The target is an archaeal acetyltransferase of the GNAT family.

Target sequence: MEVVRPTISDVETLVDCWVELAADQRQHGSRLLTEPNREAVTDVVARHVVTEGVLIAREENENAETDAEKGILGFVMYHVEDGHYQQDQSTGVIVNLYVRPAARGNSIGTDLLDAAETELAEAGADTVSLEVLAANSDARRFYSRHGYESHRIELAKRIENDTHSKGDP

Starting minibinder: MSLYERAVEASARKAREYPANADQKIDEALIFFRLGRAAEGKKVNWRDLKLNPASLEAVEELAERVLELGEQGRDEEAIRLVDEFVQ

This is the structural model for those sequences.
Amino acid sequence: MEVVRPTISDVETLVDCWVELAADQRQHGSRLLTEPNREAVTDVVARHVVTEGVLIAREENENAETDAEKGILGFVMYHVEDGHYQQDQSTGVIVNLYVRPAARGNSIGTDLLDAAETELAEAGADTVSLEVLAANSDARRFYSRHGYESHRIELAKRIENDTHSKGDP
Amino acid sequence: MSLYERAVEASARKAREYPANADQKIDEALIFFRLGRAAEGKKVNWRDLKLNPASLEAVEELAERVLELGEQGRDEEAIRLVDEFVQ
């Protein structure tokens, strides 16, 4: 396994991986649709490839004649935050980190995370932030082991007082 | 690597080499990416491109001209056309 920058020809495969990630996250309560977002995600992924904000873990196959014959085991997508307000620190953001199920248990997630943090530091980031679904306890433990702590908590509530559906109590 | 992929990589390289123009060069790269997808017959949503409010008709005409130049091996002219379009 090696961690490398993709080229623009890898975008379709990366979008496939993103759709897998989105589907996987639904078991943790994600409301993000999968295939309906493919076109929008294609543009997002392409932008990150062009700005060098994607790394892939590529399968090493000494018999492969081209990079297209090597499998993608996982990816990380990231960028330096460009906010509207001035801040006292430059923040890198990890948007996605995904390892395909068949490749899990081989420290690939650690390798991708470490490489992304290195790239963000080289780009001038002072801190790195990310979001994880509250119900995804495995991911929360993984990031905790890598020094991440809670910084901001997103809270959500379903709105239930729909008088059109039930009439007035 | 296709003409459009080479153009994407060229524009991306210019974005890194000339930071003052980085946003423009990134936008050019993404236009080339969409042109490559259109040339392959894939669906492309030109209205979501926030970089240039050009009409769909104008973008389609650009795509056709850039493809024609690419078939003729006139890559630099194709890149120049995209540069002019995003001005």

Every structure and binding outcome here is a computer prediction, with nothing measured at the bench.

The first mutant is R34F, in the binder's second helix, where the arginine forms a salt bridge with target D43. The edit makes predicted binding far weaker. The phenylalanine lies against target T42 and D43, but a ring is probably a poor substitute for a positive charge beside a carboxylate. The starting design remains the incumbent.

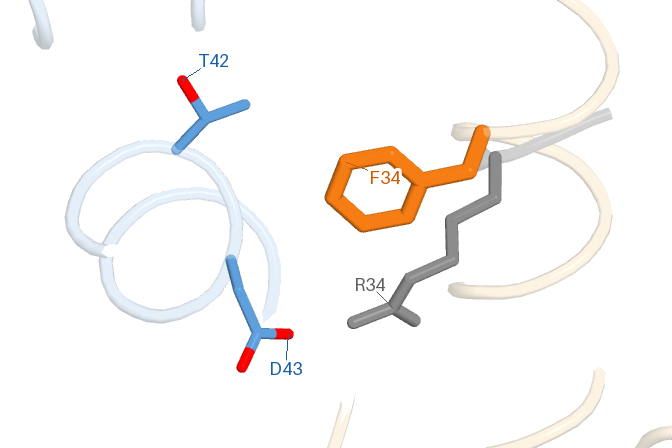
R34F beside target T42 and D43, with the old side chain in gray, the new one in orange and target residues in blue. Each close-up shows one of several predicted models, with close polar atoms joined by dashes; only those that persist from model to model count as bonds in the text.

Next, R16E and R34A change two binder arginines, paired with target E52 and D43 respectively. The model suggests that they leave affinity much lower than before. No reliable docking emerges. Both salt bridges are forfeited, and a glutamate in helix 1 could repel E52, though I cannot divide the blame.

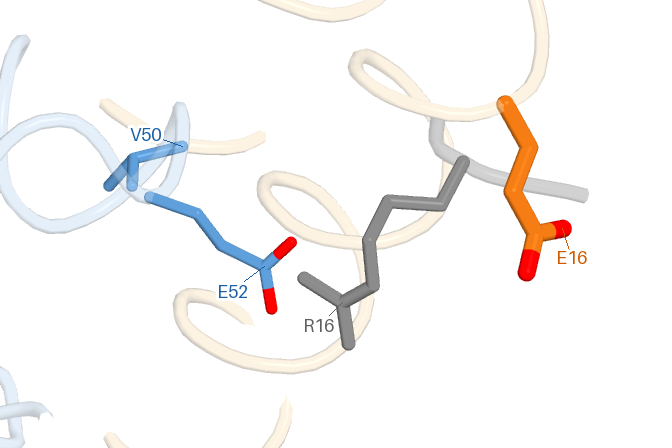
R16E near target V50 and E52, with the mutant laid onto the earlier design's pose.

R34K changes the partner of target D43 again, alongside E61R in helix 3, where the glutamate has no lasting target contact. The pair is expected to improve binding, and this mutant becomes the incumbent. K34 keeps the salt bridge, R61 stays off the interface, and binder E9 gains a hydrogen bond to the backbone of target I8. Lysine may fit better, or the added positive charge may suit this acidic site from a distance; neither edit is tested alone.

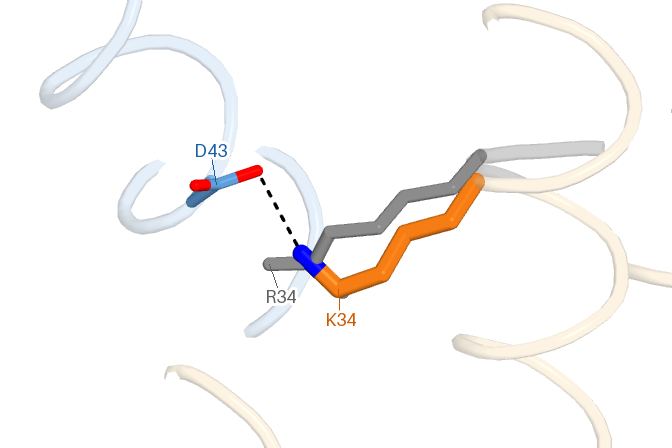
R34K beside target D43.

V8I enlarges a helix 1 valine resting on target I8, while K43E reverses the charge of a loop lysine lying against target E39. Against the incumbent, this mutant is predicted to be weaker. The isoleucine still meets target I8, but E43 puts acid next to acid at E39, a likely penalty. Binder E5 also loses target S9, and binder E9 its hydrogen bond.

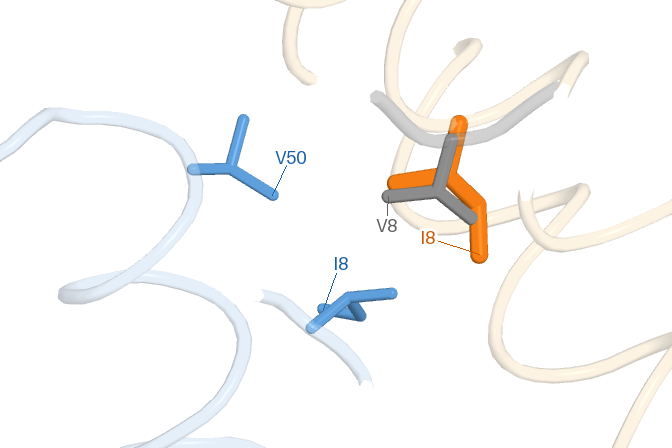
V8I with target I8 and V50.

R16N replaces the partner of target E52, and L30P a helix 2 leucine seated on target A46 and R47. When binding is modelled, these edits hurt it badly. The binder cannot be placed with confidence. Proline probably distorts the helix, and asparagine cannot supply the salt bridge.

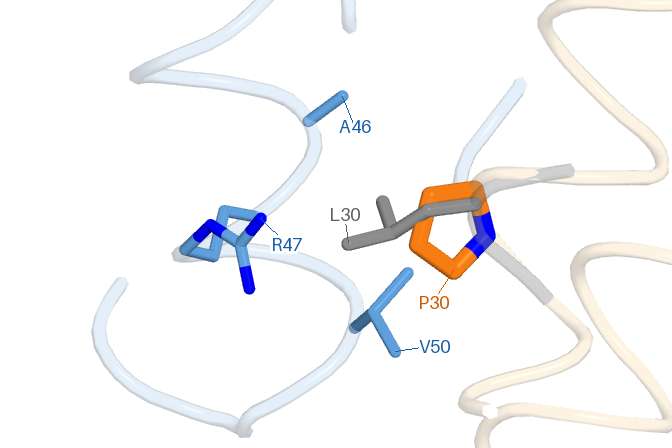
L30P near target A46, R47 and V50, with the mutant superposed on the earlier design's pose.

L30A trims that same leucine, and R37H replaces an arginine two turns along that leans on target T42. Together they make computed binding far weaker. There is no trustworthy complex to inspect, but I suspect alanine leaves a gap over target A46 and R47, while histidine lacks arginine's reach and dependable charge.

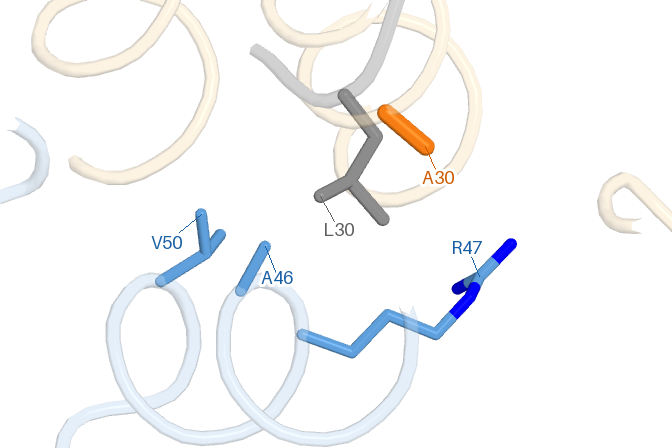
L30A with target A46, R47 and V50.

L30H, again over target A46 and R47, comes with F33L, whose original ring nestles among target I8, V11, T42 and A46. The model suggests that affinity ends up far below the incumbent's. It finds no convincing bound arrangement. Making one side chain more polar and its neighbour smaller plausibly undoes the hydrophobic centre of the interface.

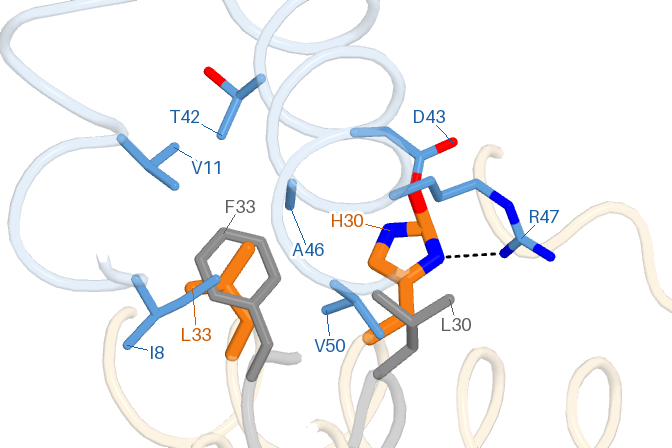
F33L and L30H amid target I8, V11, T42, D43, A46, R47 and V50.

F33Y adds a hydroxyl to that ring. Its companion, D48Q, changes a binder loop aspartate that sits against target D43, despite their like charges, and holds target R47 through a salt bridge and a backbone hydrogen bond. These edits are expected to weaken binding. Y33 keeps the ring's neighbours, but Q48 touches only D43, and binder R37 leaves target T42. Releasing R47 may cost more than relieving the repulsion gains, and the hydroxyl may be awkward in a mostly nonpolar patch.

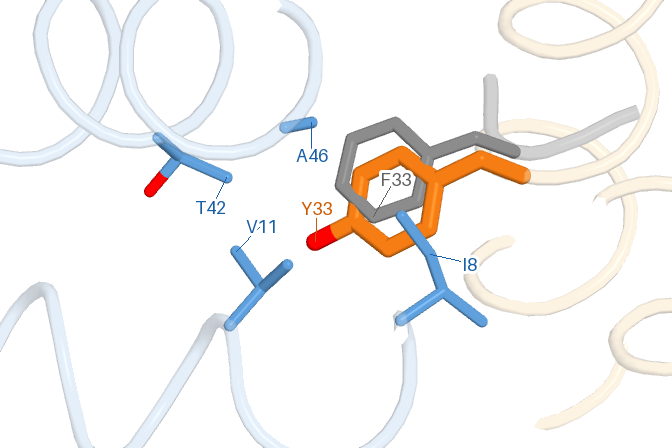
F33Y among target I8, V11, T42 and A46.

K34Q, on its own, neutralizes the lysine paired with target D43. Compared with the incumbent, predicted binding is weaker. Glutamine still reaches D43, with a hydrogen bond in place of the salt bridge. Taken with R34F, this argues that the positive charge itself matters here.

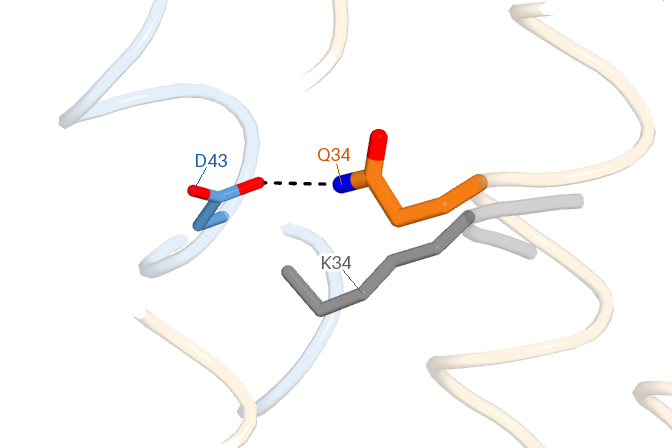
K34Q beside target D43.

L30V shortens the leucine on target A46 and R47, and D48Y replaces the aspartate touching target D43 and R47. Evaluated together, they hurt modelled binding. V30 no longer reaches A46, and Y48 gives up R47 to lie on target A40 and D43. Binder I26 picks up R47, but binder E5 loses target S9 and binder E9 its hydrogen bond. The new packing apparently fails to cover the losses.

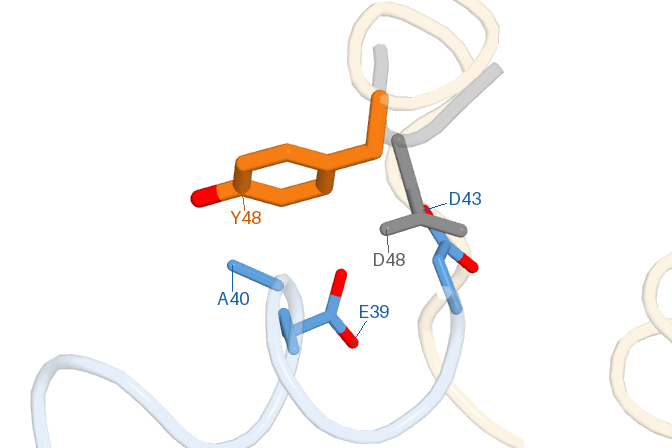
D48Y near target E39, A40 and D43, with the old binder laid onto the new pose.

I26W enlarges a helix 2 residue covering target V50 and T51, while D48N removes the charge that pairs with target R47. The combination makes predicted binding much weaker. Tryptophan keeps only T51, and N48 hydrogen-bonds to target D43 but lets go of R47. A new backbone hydrogen bond between binder N45 and target E39 seems small compensation.

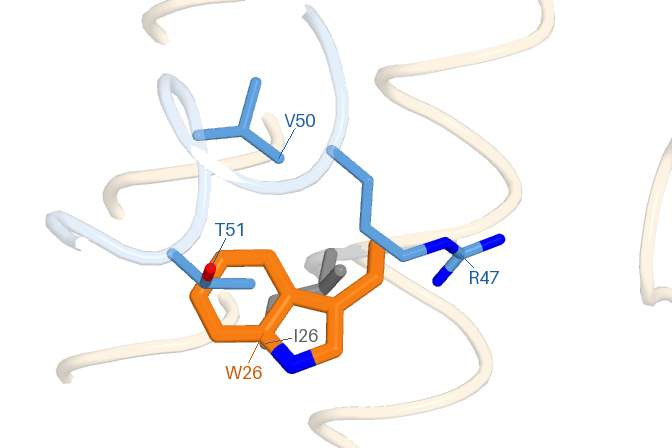
I26W with target R47, V50 and T51.

E9S shortens the helix 1 glutamate bonded to the backbone of target I8, and L30F puts a ring where leucine meets target A46 and R47. The model suggests that affinity falls sharply. The serine makes no persistent contact, F30 lies on target D43 and R47, and binder E5 slips off target S9. Like valine, phenylalanine misses A46, so position 30 seems to need leucine's shape as well as its hydrophobicity.

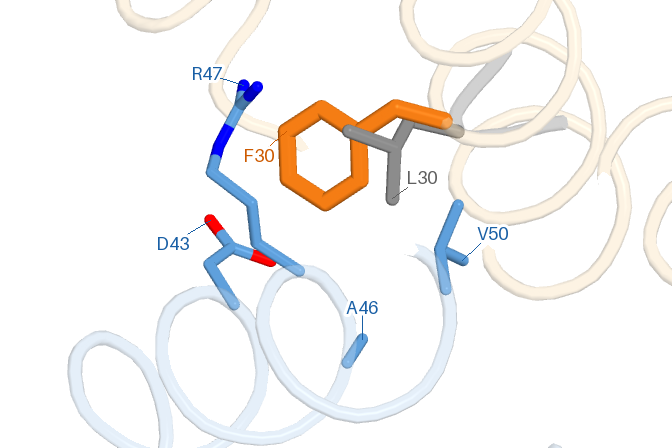
L30F with target D43, A46, R47 and V50.

E40S, in helix 2, and V44S, in the following loop, change binder residues with no steady hold on the target in the incumbent. They are expected to weaken binding. The contacts do not explain this, since all that disappears is the like-charge approach of binder D48 to target D43. Perhaps the loop is less well supported.

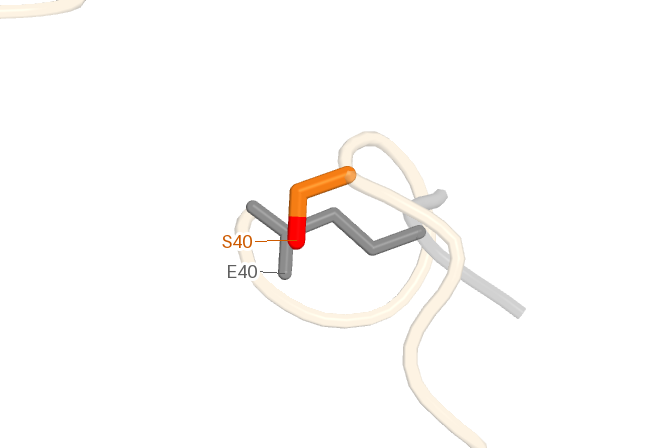
E40S, with no target residue near enough to draw.

E5I replaces a helix 1 glutamate lying against target I8 and S9. Assessed alone, it helps predicted binding, and the mutant takes over as incumbent. Binder I5 touches just I8, and the hydrogen bond from binder E9 is lost. A nonpolar partner for the target's isoleucine is probably worth more than those contacts, and shedding an acid may also suit this surface.

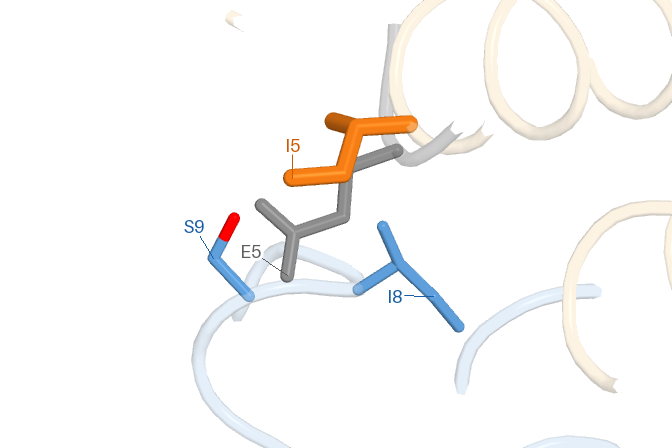
E5I beside target I8 and S9.

E9V changes a glutamate that now only grazes target T7 and I8, and R16H replaces the arginine that lies along target E52 and pairs with its charge. Set against the incumbent, the mutant is predicted to be far weaker. Neither new residue engages the target consistently, and binder I5 loses target I8. Losing the salt bridge may loosen helix 1, though E9V could contribute.

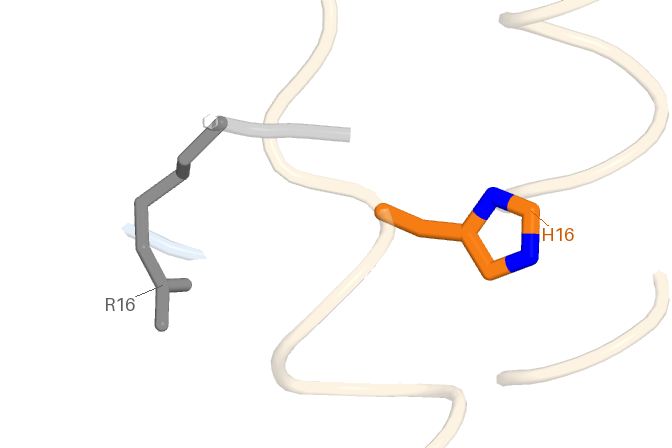
R16H, with the old binder laid onto the new pose and no target residue close enough to draw.

The best design is therefore the incumbent carrying E5I, R34K and E61R. Its interface is modelled with confidence, and it is predicted to bind far better than the start.

Final sequence: MSLYIRAVEASARKAREYPANADQKIDEALIFFKLGRAAEGKKVNWRDLKLNPASLEAVERLAERVLELGEQGRDEEAIRLVDEFVQ

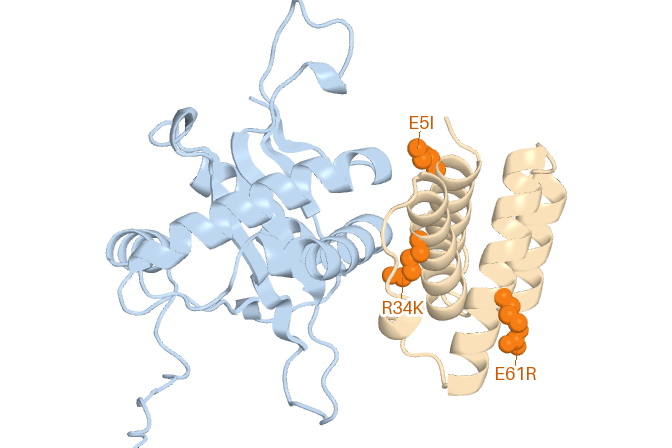
The whole final complex, with the target pale blue, the binder pale orange and side chains that differ from the start as orange spheres.

For this target, the predictions favor a closely fitted hydrophobic centre edged with complementary charges. On binder helix 2, that means F33 among target I8, V11, T42 and A46, L30 on A46 and R47, and I26 and A29 over V50. On helix 1, nonpolar I5 and V8 cover target I8. Around these, the target's acids are best met by basic side chains: binder K34 for D43, R16 for E52, and R37 and K42 for E12, with K43 beside E39. Binder D48 supplies the acid for target R47.

The predictions argue against removing or reversing those charges, reshaping L30 or F33, enlarging I26, or putting proline in helix 2. Even positions without steady contacts, such as binder E40 and V44, may not be free to change. The cleanest evidence supports a positive charge at binder position 34 and isoleucine at position 5; the other preferences are inferred from paired edits or from the modelled contacts alone.